The target was SH3 and multiple ankyrin repeat domains 2-like from Paramuricea clavata, possibly a single domain of it.

Target sequence: MTTSLPSIHSIPLPSTPQTTKPLPQLPIKPPPQTEEDKQAIYEAISRFPQDLSGLGVADVSRLLGYLNLSDYVQTFENELIDGMMLVGLDQESLESLGVKPFHCKKLLDFIGGWRPRA

Starting nanobody, numbered sequentially along the chain: QVQLVESGGGLVQAGDSLRLSCAASGRTFSNFAMGWFRQALGKEREFVAVISSNGNRTYYTDSVKGRFTISRDNAKNTVYLQMNSLKPEDTAVYYCARGLIKYASGLYRADDYVYWGQGTQVTVSS

Computed backbone of the complex, before any changes:
């Protein structure tokens, strides 16, 4: 229904000059992510199989979302990248899909079996 | 603490429409995908629809495509499910749920969601 949201990220905090010790912070602060949320995310990530080759396209999109790589979901879906294709990608292939180098390392480590520890 | 309260359920006849609402309290509603699930008597809870945190992506289970529309109003911390052309097969308790992440793609598993409402009954008589 609404065509767009005014993003809280689009409403900047008041700009302050850089100083050696900051002014007292405004009383409004962003709510923290709970430890329960973080634990649930780690558990969801841990449920992905070590061998990713069996994932469908939607499962690859889900993985990208959990790894905070969702900027690439549309590109991967458009190229119909499933698990079999995913496990065969290398650095050069990922960069050709527009994946930034630091993100390539994160994804390649995960493909190679690395999982975050709580 | 996040709390989710569904409303708008009821008894209707086949072909009717209903609009479900889910009011969220607590932190960071606008940072998470929101989903609707349903559970018919004697069946497991099943995915119905999901919307991304900013509302720009929606996904539906096949049996409701073209009839149901998920939407959200982040200023009101509310997610909606507009259900048109209701069928007896849509009879279920409908639950709204807050996802673990902001994106909706692939989030049709219940274990992608961490907070659940208590549900609202929708009954569609033939």
């Amino acid at each position: 229904m609404t065509t767009s949201l005014p993003s809280i990220h689009s409403i900047p905090l008041p700009s302050t000059p850089q100083t050696t010790k900051p002014l007292p912070q405004l009383p409004i602060k962003p709510p923290p992510q709970t430890e329960e949320d973080k634990q649930a995310i780690y558990e969801a990530i841990s449920r992905f199989p070590q061998d990713l080759s069996g994932l469908g396209v939607a499962d690859v999109s889900r993985l990208l979302g959990y790894l905070n790589l969702s900027d690439y979901v549309q590109t991967f879906e458009n190229e119909l990248i499933d698990g079999m294709m995913l496990v065969g990608l290398d650095q050069e292939s990922l960069e050709s899909l527009g994946v930034k180098p630091f993100h390539c390392k994160k994804l390649l480590d995960f493909i190679g079996g690395w999982r975050p520890r709580a | 603490q996040v709390q989710l309260v569904e409303s708008g359920g009821g008894l209707v006849q086949a072909g009717d429409s209903l609009r479900l609402s889910c009011a969220a309290s607590g932190r960071t509603f606008s940072n998470f995908a929101m989903g609707w699930f349903r559970q018919a008597l004697g069946k497991e809870r099943e995915f119905v629809a999901v919307i991304s945190s900013n509302g720009n992506r929606t996904y539906y289970t096949d049996s409701v495509k073209g009839r149901f529309t998920i939407s959200r109003d982040n200023a009101k911390n509310t997610v909606y499910l507009q259900m048109n052309s209701l069928k007896p097969e849509d009879t279920a308790v409908y639950y709204c749920a807050r996802g673990l992440i902001k994106y909706a793609s692939g989030l049709y598993r219940a274990d992608d969601y961490v907070y659940w409402g208590q549900g609202t009954q929708v009954t569609v008589s033939s």

All structures and binding effects here are model predictions, and experiments might show something different.

The first step was R98P+L100Q, both in the binder's CDR3. Arg98 had formed a salt bridge with the target's Asp37, and Leu100 had packed against its Ala40, Ile41 and Tyr66. As a variant of the starting design, this was a weaker predicted binder. It had no reliable pose, perhaps because it gave up a charge pair and a hydrophobic contact at once.

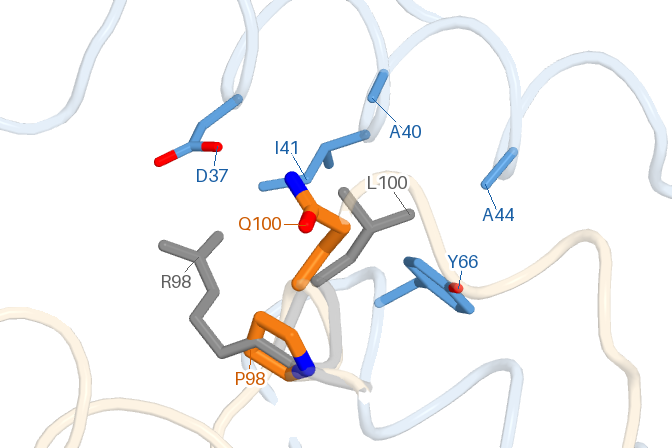
R98P+L100Q near target Asp37, Ala40, Ile41 and Tyr66, with old side chains gray, new ones orange and target residues blue. Only one of the repeated predictions is pictured each time, with dashes for its possible hydrogen bonds; some don't hold up in repeat predictions, and the text doesn't count them.

L100F+R109Y replaced the same leucine along with CDR3's Arg109, which had rested against the like-charged target Arg62. Predicted affinity stood far below that of the starting design. The variant could not be placed with confidence; either aromatic ring may have fitted poorly where a more flexible chain had been.

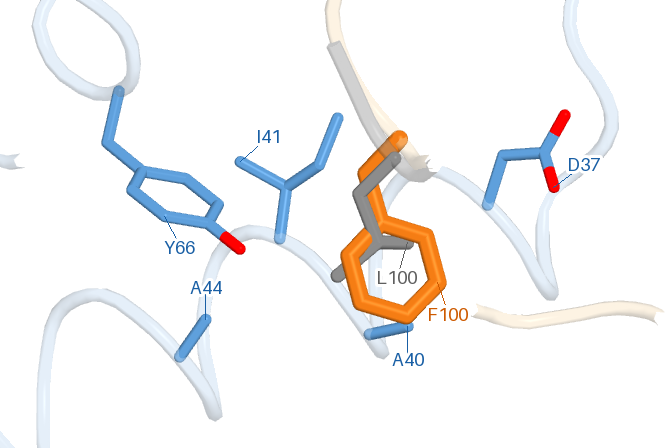
L100F beside target Ala40, Ile41 and Tyr66.

L100D+Y108F paired another change at Leu100 with one at CDR3's Tyr108, which had touched the target's Ala58. Relative to the starting design, it was predicted to bind much worse. No dependable pose emerged. A carboxylate on a hydrophobic patch near the target's Asp37 seemed a likelier cause than the loss of a tyrosine hydroxyl, though the two were not separated.

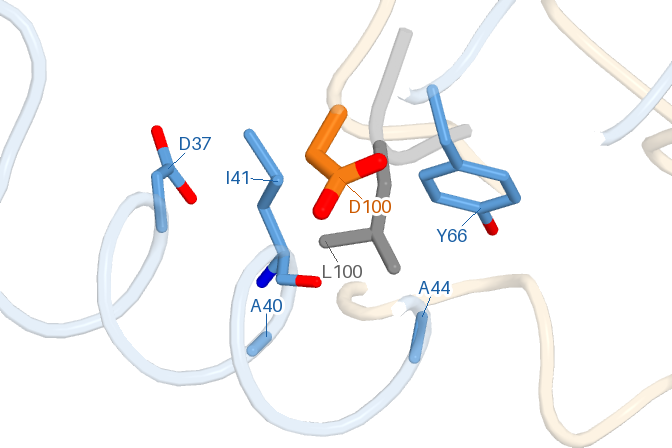
L100D beside target Asp37, Ala40, Ile41 and Tyr66.

R109A, made alone, shortened the binder arginine that lay against the target's Arg62. The variant was a stronger predicted binder and became the working design. Ala109 made no lasting contact, and the pose shifted: binder Leu100 reached target Asp37, while binder Leu107 and the Gly106 backbone engaged Arg62. Binder Tyr108 left target Ala58, and binder Asp112 stopped packing on target Tyr66. Relief of charge repulsion may have helped in this particular setting, but the rearrangement could have mattered as much.

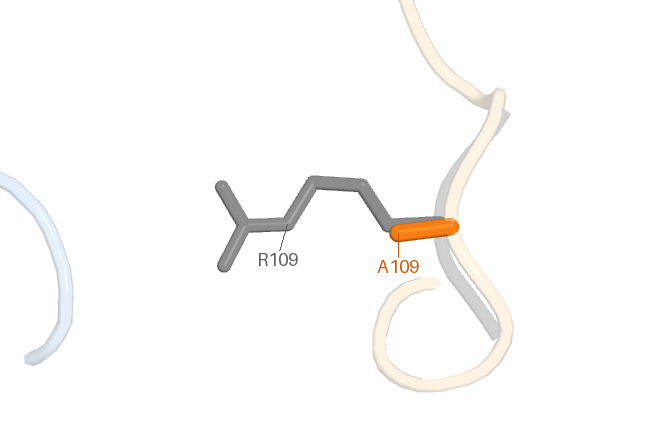
R109A, with no target residue near enough to draw.

F32N+S105K changed CDR1's Phe32, which had grazed the target's Asp37, and CDR3's Ser105, which had hydrogen-bonded to its Glu77. Computed affinity stood below that of the working design. Lys105 formed a salt bridge with Glu77 and touched target Ala58, but Asn32 found no steady partner, and binder Leu100 slipped off Asp37 as the pose moved. The new charge pair evidently did not make up for the other effects.

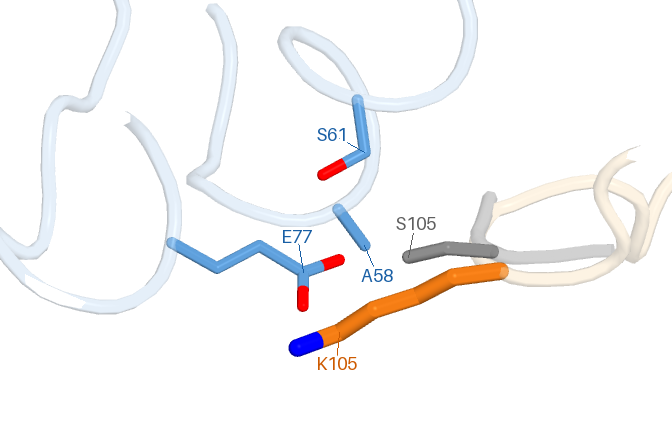
S105K with target Ala58, Ser61 and Glu77.

L100V+L107K altered two CDR3 leucines: Leu100, on the target's Asp37, Ala40, Ile41 and Tyr66, and Leu107, on its Arg62. Relative to the working design, the variant was expected to bind far worse. The pose was uncertain. Valine may have been too short for the patch, and lysine would have brought positive charge toward Arg62.

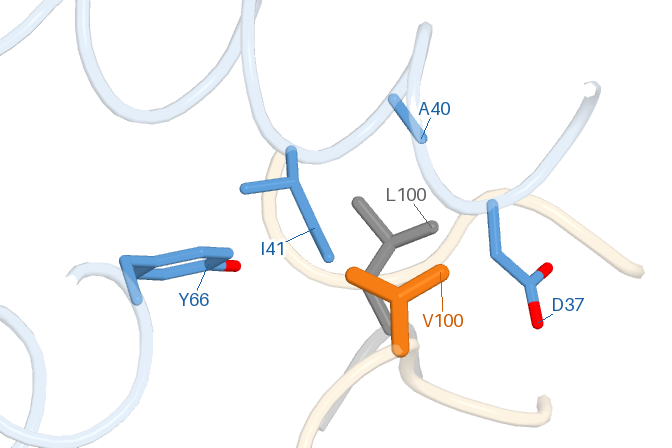
L100V facing target Asp37, Ala40, Ile41 and Tyr66.

L100P+I101F changed Leu100 and its binder neighbor Ile101, which had packed against the target's Gly65 and Tyr66. As a variant of the working design, it was a much weaker predicted binder. No convincing pose was found. Proline could have distorted the loop, and phenylalanine could have been too bulky to lie close against the target helix.

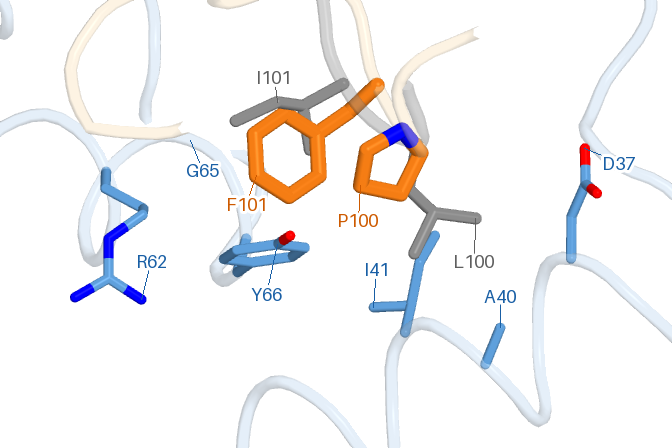
L100P+I101F near target Ala40, Ile41, Gly65 and Tyr66.

Y103G+D112S removed two CDR3 side chains with polar contacts. Tyr103 had touched the target's Val73 and hydrogen-bonded to its Glu77, while Asp112 had a salt bridge to its Arg62 and a hydrogen bond to its Tyr66. Modelled affinity fell far below that of the working design. There was no trustworthy pose to inspect, but losing the charge pair with Arg62 was a plausible cause.

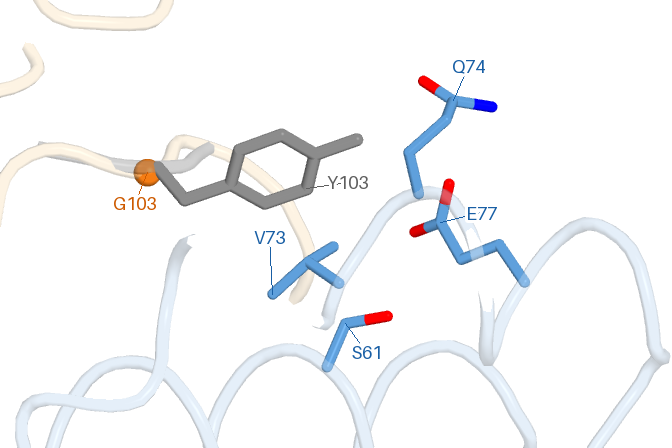
Y103G near target Ser61, Val73, Gln74 and Glu77.

K102Y+S105T changed CDR3's Lys102, which had only brushed the target's Ser70 and Asp71, and Ser105, the partner of its Glu77. Relative to the working design, it was predicted to bind much worse. The binder took a different pose, with Tyr102 touching target Pro27 and hydrogen-bonding to Ser70, and Thr105 against target Ser61. Those contacts did not explain the decline.

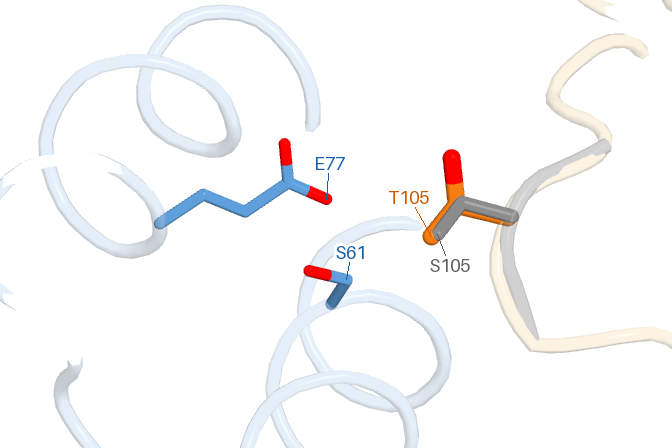
S105T with target Ser61 and Glu77.

R57Y+K102T replaced that same lysine and CDR2's Arg57, which had a hydrogen bond to the target's Gln74 and a salt bridge to its Glu77. The variant was predicted to be about as effective a binder as the working design, which was retained. In a different pose, Tyr57 had no consistent contact and Thr102 just reached target Ser70. Arg57's bonds may have been dispensable, although the new pose made that hard to judge.

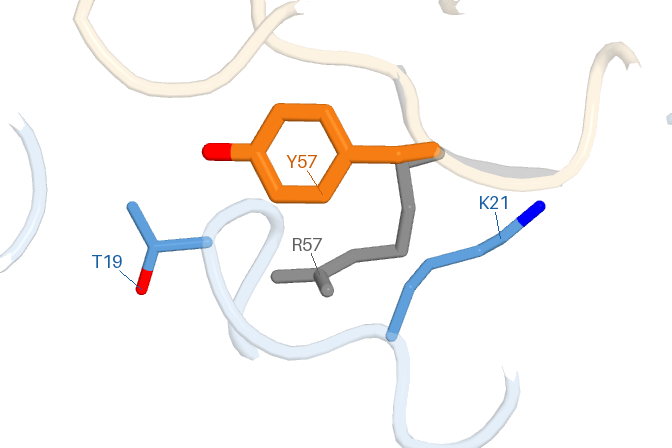
R57Y with target Thr19 and Lys21.

D112F, on its own, replaced the binder aspartate that bonded with the target's Arg62 and Tyr66. Predicted affinity stood far below that of the working design. Phe112 still packed on Arg62 but could make neither polar bond. The pose shifted, and binder Arg57, Leu100 and Asp111 lost contacts with target Glu77, Asp37 and Arg47, respectively. New hydrogen bonds from binder Gln1 and Tyr115 to target Glu36 and Asp37 did not compensate, suggesting that the carboxylate had anchored the loop.

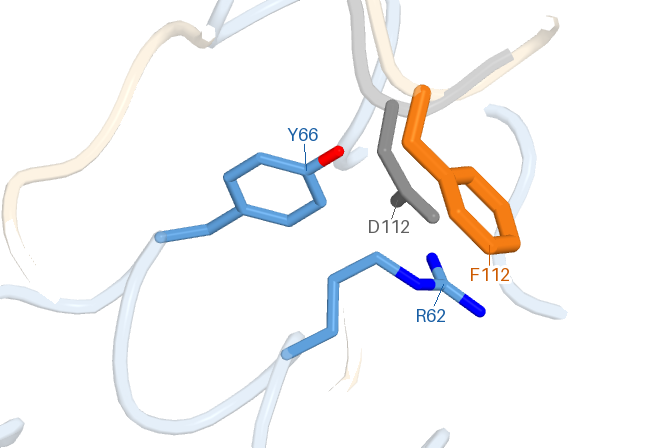
D112F against target Arg62 and Tyr66.

R98T+Y103N changed the binder's Arg98, paired with target Asp37, and its Tyr103, which met target Val73 and Glu77. Relative to the working design, it was expected to bind far worse. No pose was well supported. As with R98P, loss of the salt bridge was a reasonable suspect, but an unproven one.

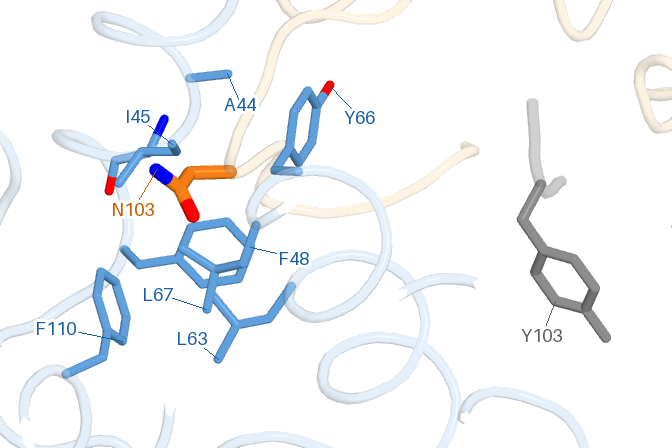
Y103N, overlaid on the earlier pose, with target Phe48, Leu63, Tyr66 and Leu67.

Y103D+S105G replaced the binder's Tyr103 and Ser105, both hydrogen-bonded to the target's Glu77. This variant was a stronger predicted binder and became the working design. Asp103 packed on target Ser70, and Gly105 made a backbone-to-backbone hydrogen bond with target Arg62. In the shifted pose, CDR2's Tyr59 took up packing and hydrogen bonding with Glu77, and binder Ile101 reached target Ile41. Binder Gly106 and Leu107 gave up their Arg62 contacts, and Leu100 left target Asp37. Glycine may have let the loop settle closer than lysine or threonine had, though neither change could be credited alone.

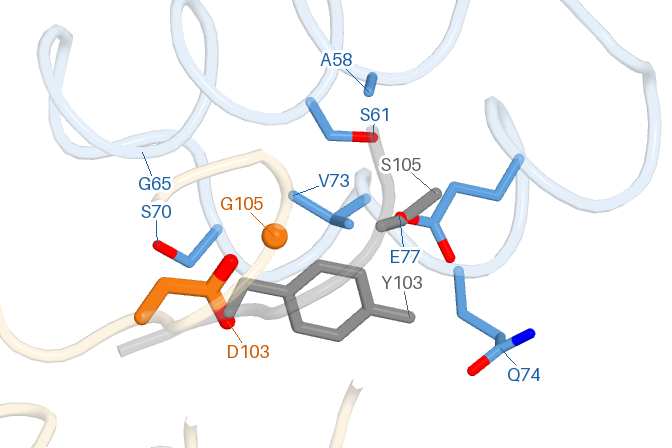
Y103D+S105G near target Ser61, Ser70, Val73 and Glu77.

G106N+V114L enlarged two lightly engaged CDR3 residues, Gly106 by the target's Ala58 and Arg62, and Val114 by its Asp37. Computed affinity stood far below that of the working design. Asn106 packed on Ala58 and Arg62 and hydrogen-bonded to target Asp59, and Leu114 pressed on target Glu36 and Asp37, but binder Ile101 lost target Ile41. The added bulk may have pushed the loop out of its seat.

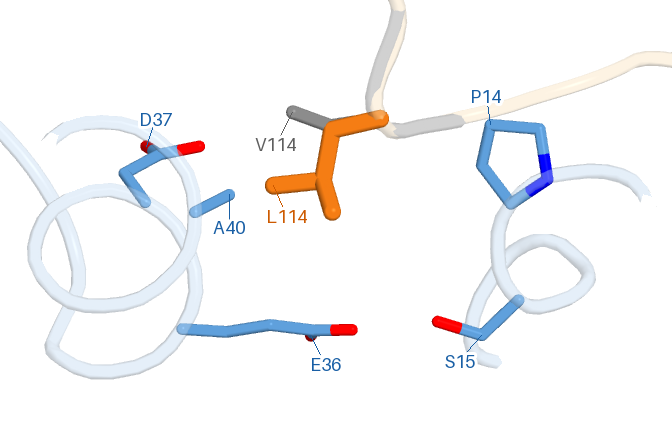
V114L near target Glu36, Asp37 and Ala40.

I101L+D111G changed CDR3's Ile101, on the target's Ile41, Gly65 and Tyr66, and Asp111, in faint contact with its Arg47. Relative to the working design, it was predicted to bind worse. Leu101 kept Gly65 and Tyr66 but missed Ile41, and Gly111 only skimmed Arg47 and Tyr66. The shifted pose brought binder Leu100 to target Asp37 and binder Tyr115 into a hydrogen bond with target Glu36. Isoleucine's branching, or the negative charge near Arg47, may have been worth more than these gains.

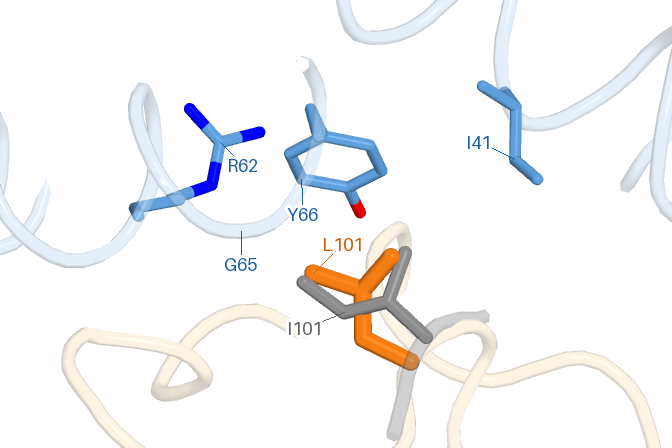
I101L with target Ile41, Arg62, Gly65 and Tyr66.

R57A+L100W changed the binder's Arg57, by then only loosely touching target Val73 and Gln74, and its Leu100, on target Ala40, Ile41 and Tyr66. As a variant of the working design, it was a much weaker predicted binder. It had no reliable pose. Since Arg57 had been replaced before at little apparent cost, an oversized tryptophan was the likelier cause.

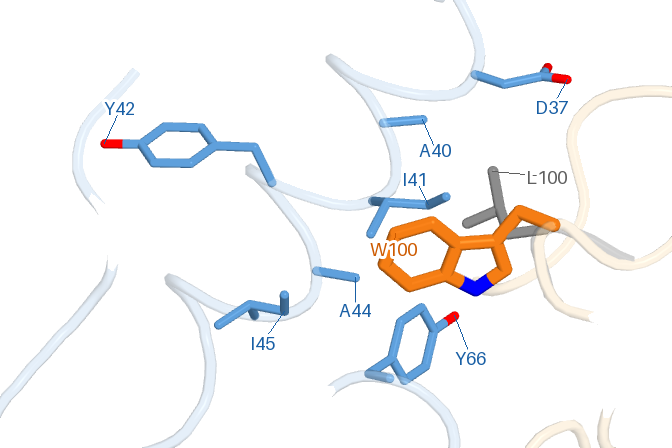
L100W, overlaid on the earlier pose, beside target Ala40, Ile41 and Tyr66.

A109R+V114A restored the binder's original arginine in place of Ala109, which had no steady contact, and trimmed its Val114, at the edge of target Asp37. Predicted affinity stood above that of the working design, and both changes were kept. Arg109 again lay against target Arg62 despite their like charges, and Ala114 remained in slight contact with Asp37. As the pose shifted, binder Asp111 gained a salt bridge to target Arg47 and binder Asp112 packed on target Tyr66, while Leu100 lost target Ile41. The smaller residue at 114 may have allowed this seating. The earlier gain from R109A suggested that the best choice at 109 depended on the rest of the loop.

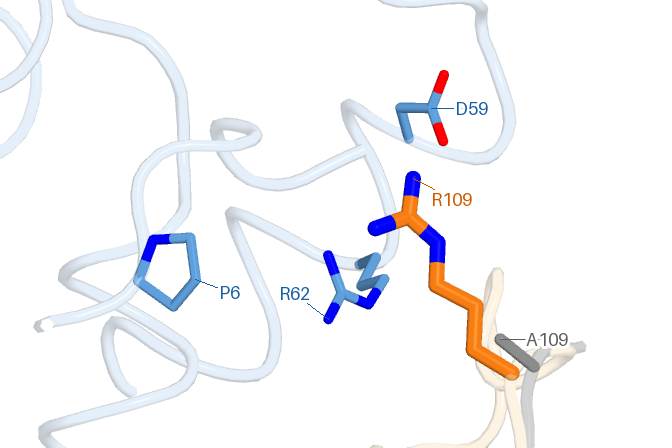
A109R near target Pro6, Asp59 and Arg62.

This was the best design overall. It differed from the start by Y103D+S105G+V114A, had a confidently modelled interface, and was predicted to bind far better.

Final sequence: QVQLVESGGGLVQAGDSLRLSCAASGRTFSNFAMGWFRQALGKEREFVAVISSNGNRTYYTDSVKGRFTISRDNAKNTVYLQMNSLKPEDTAVYYCARGLIKDAGGLYRADDYAYWGQGTQVTVSS

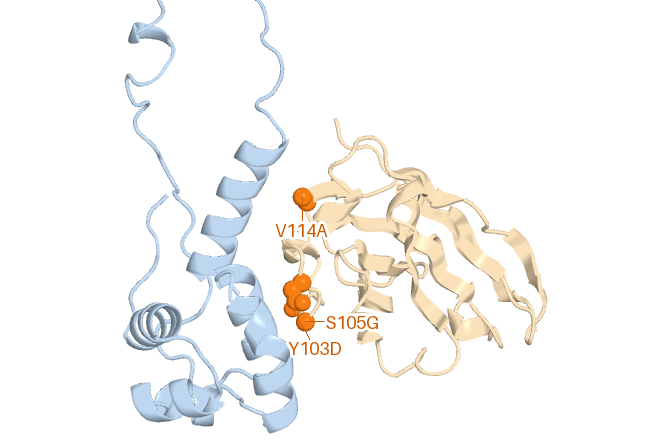
The final complex, with the target pale blue, the binder pale orange and side chains that differ from the start as orange spheres.

The predictions favored a binder that laid CDR3 across the target's helices, with aliphatic side chains at the center and complementary charges around them. Binder Leu100 and Ile101 together covered target Ala40, Ile41, Gly65 and Tyr66. Every variant that replaced either fared worse, though each also carried a second change. The clearest preference was for the carboxylate of binder Asp112, bonded to target Arg62 and Tyr66. On the flanks, binder Arg98 paired with target Asp37, and binder Asp111 with target Arg47.

Elsewhere, the predictions favored the binder's Asp103 and Gly105 as a pair, with the glycine backbone meeting target Arg62, and tyrosines at binder positions 59 and 108 against target Glu77 and Ala58. Position 114 suited a small residue, and 109 accepted arginine or alanine depending on context. The predictions argued against removing the charges at 98 and 112, reshaping 100 and 101, or adding bulk at 105, 106 and 114, even when the larger side chain made new contacts.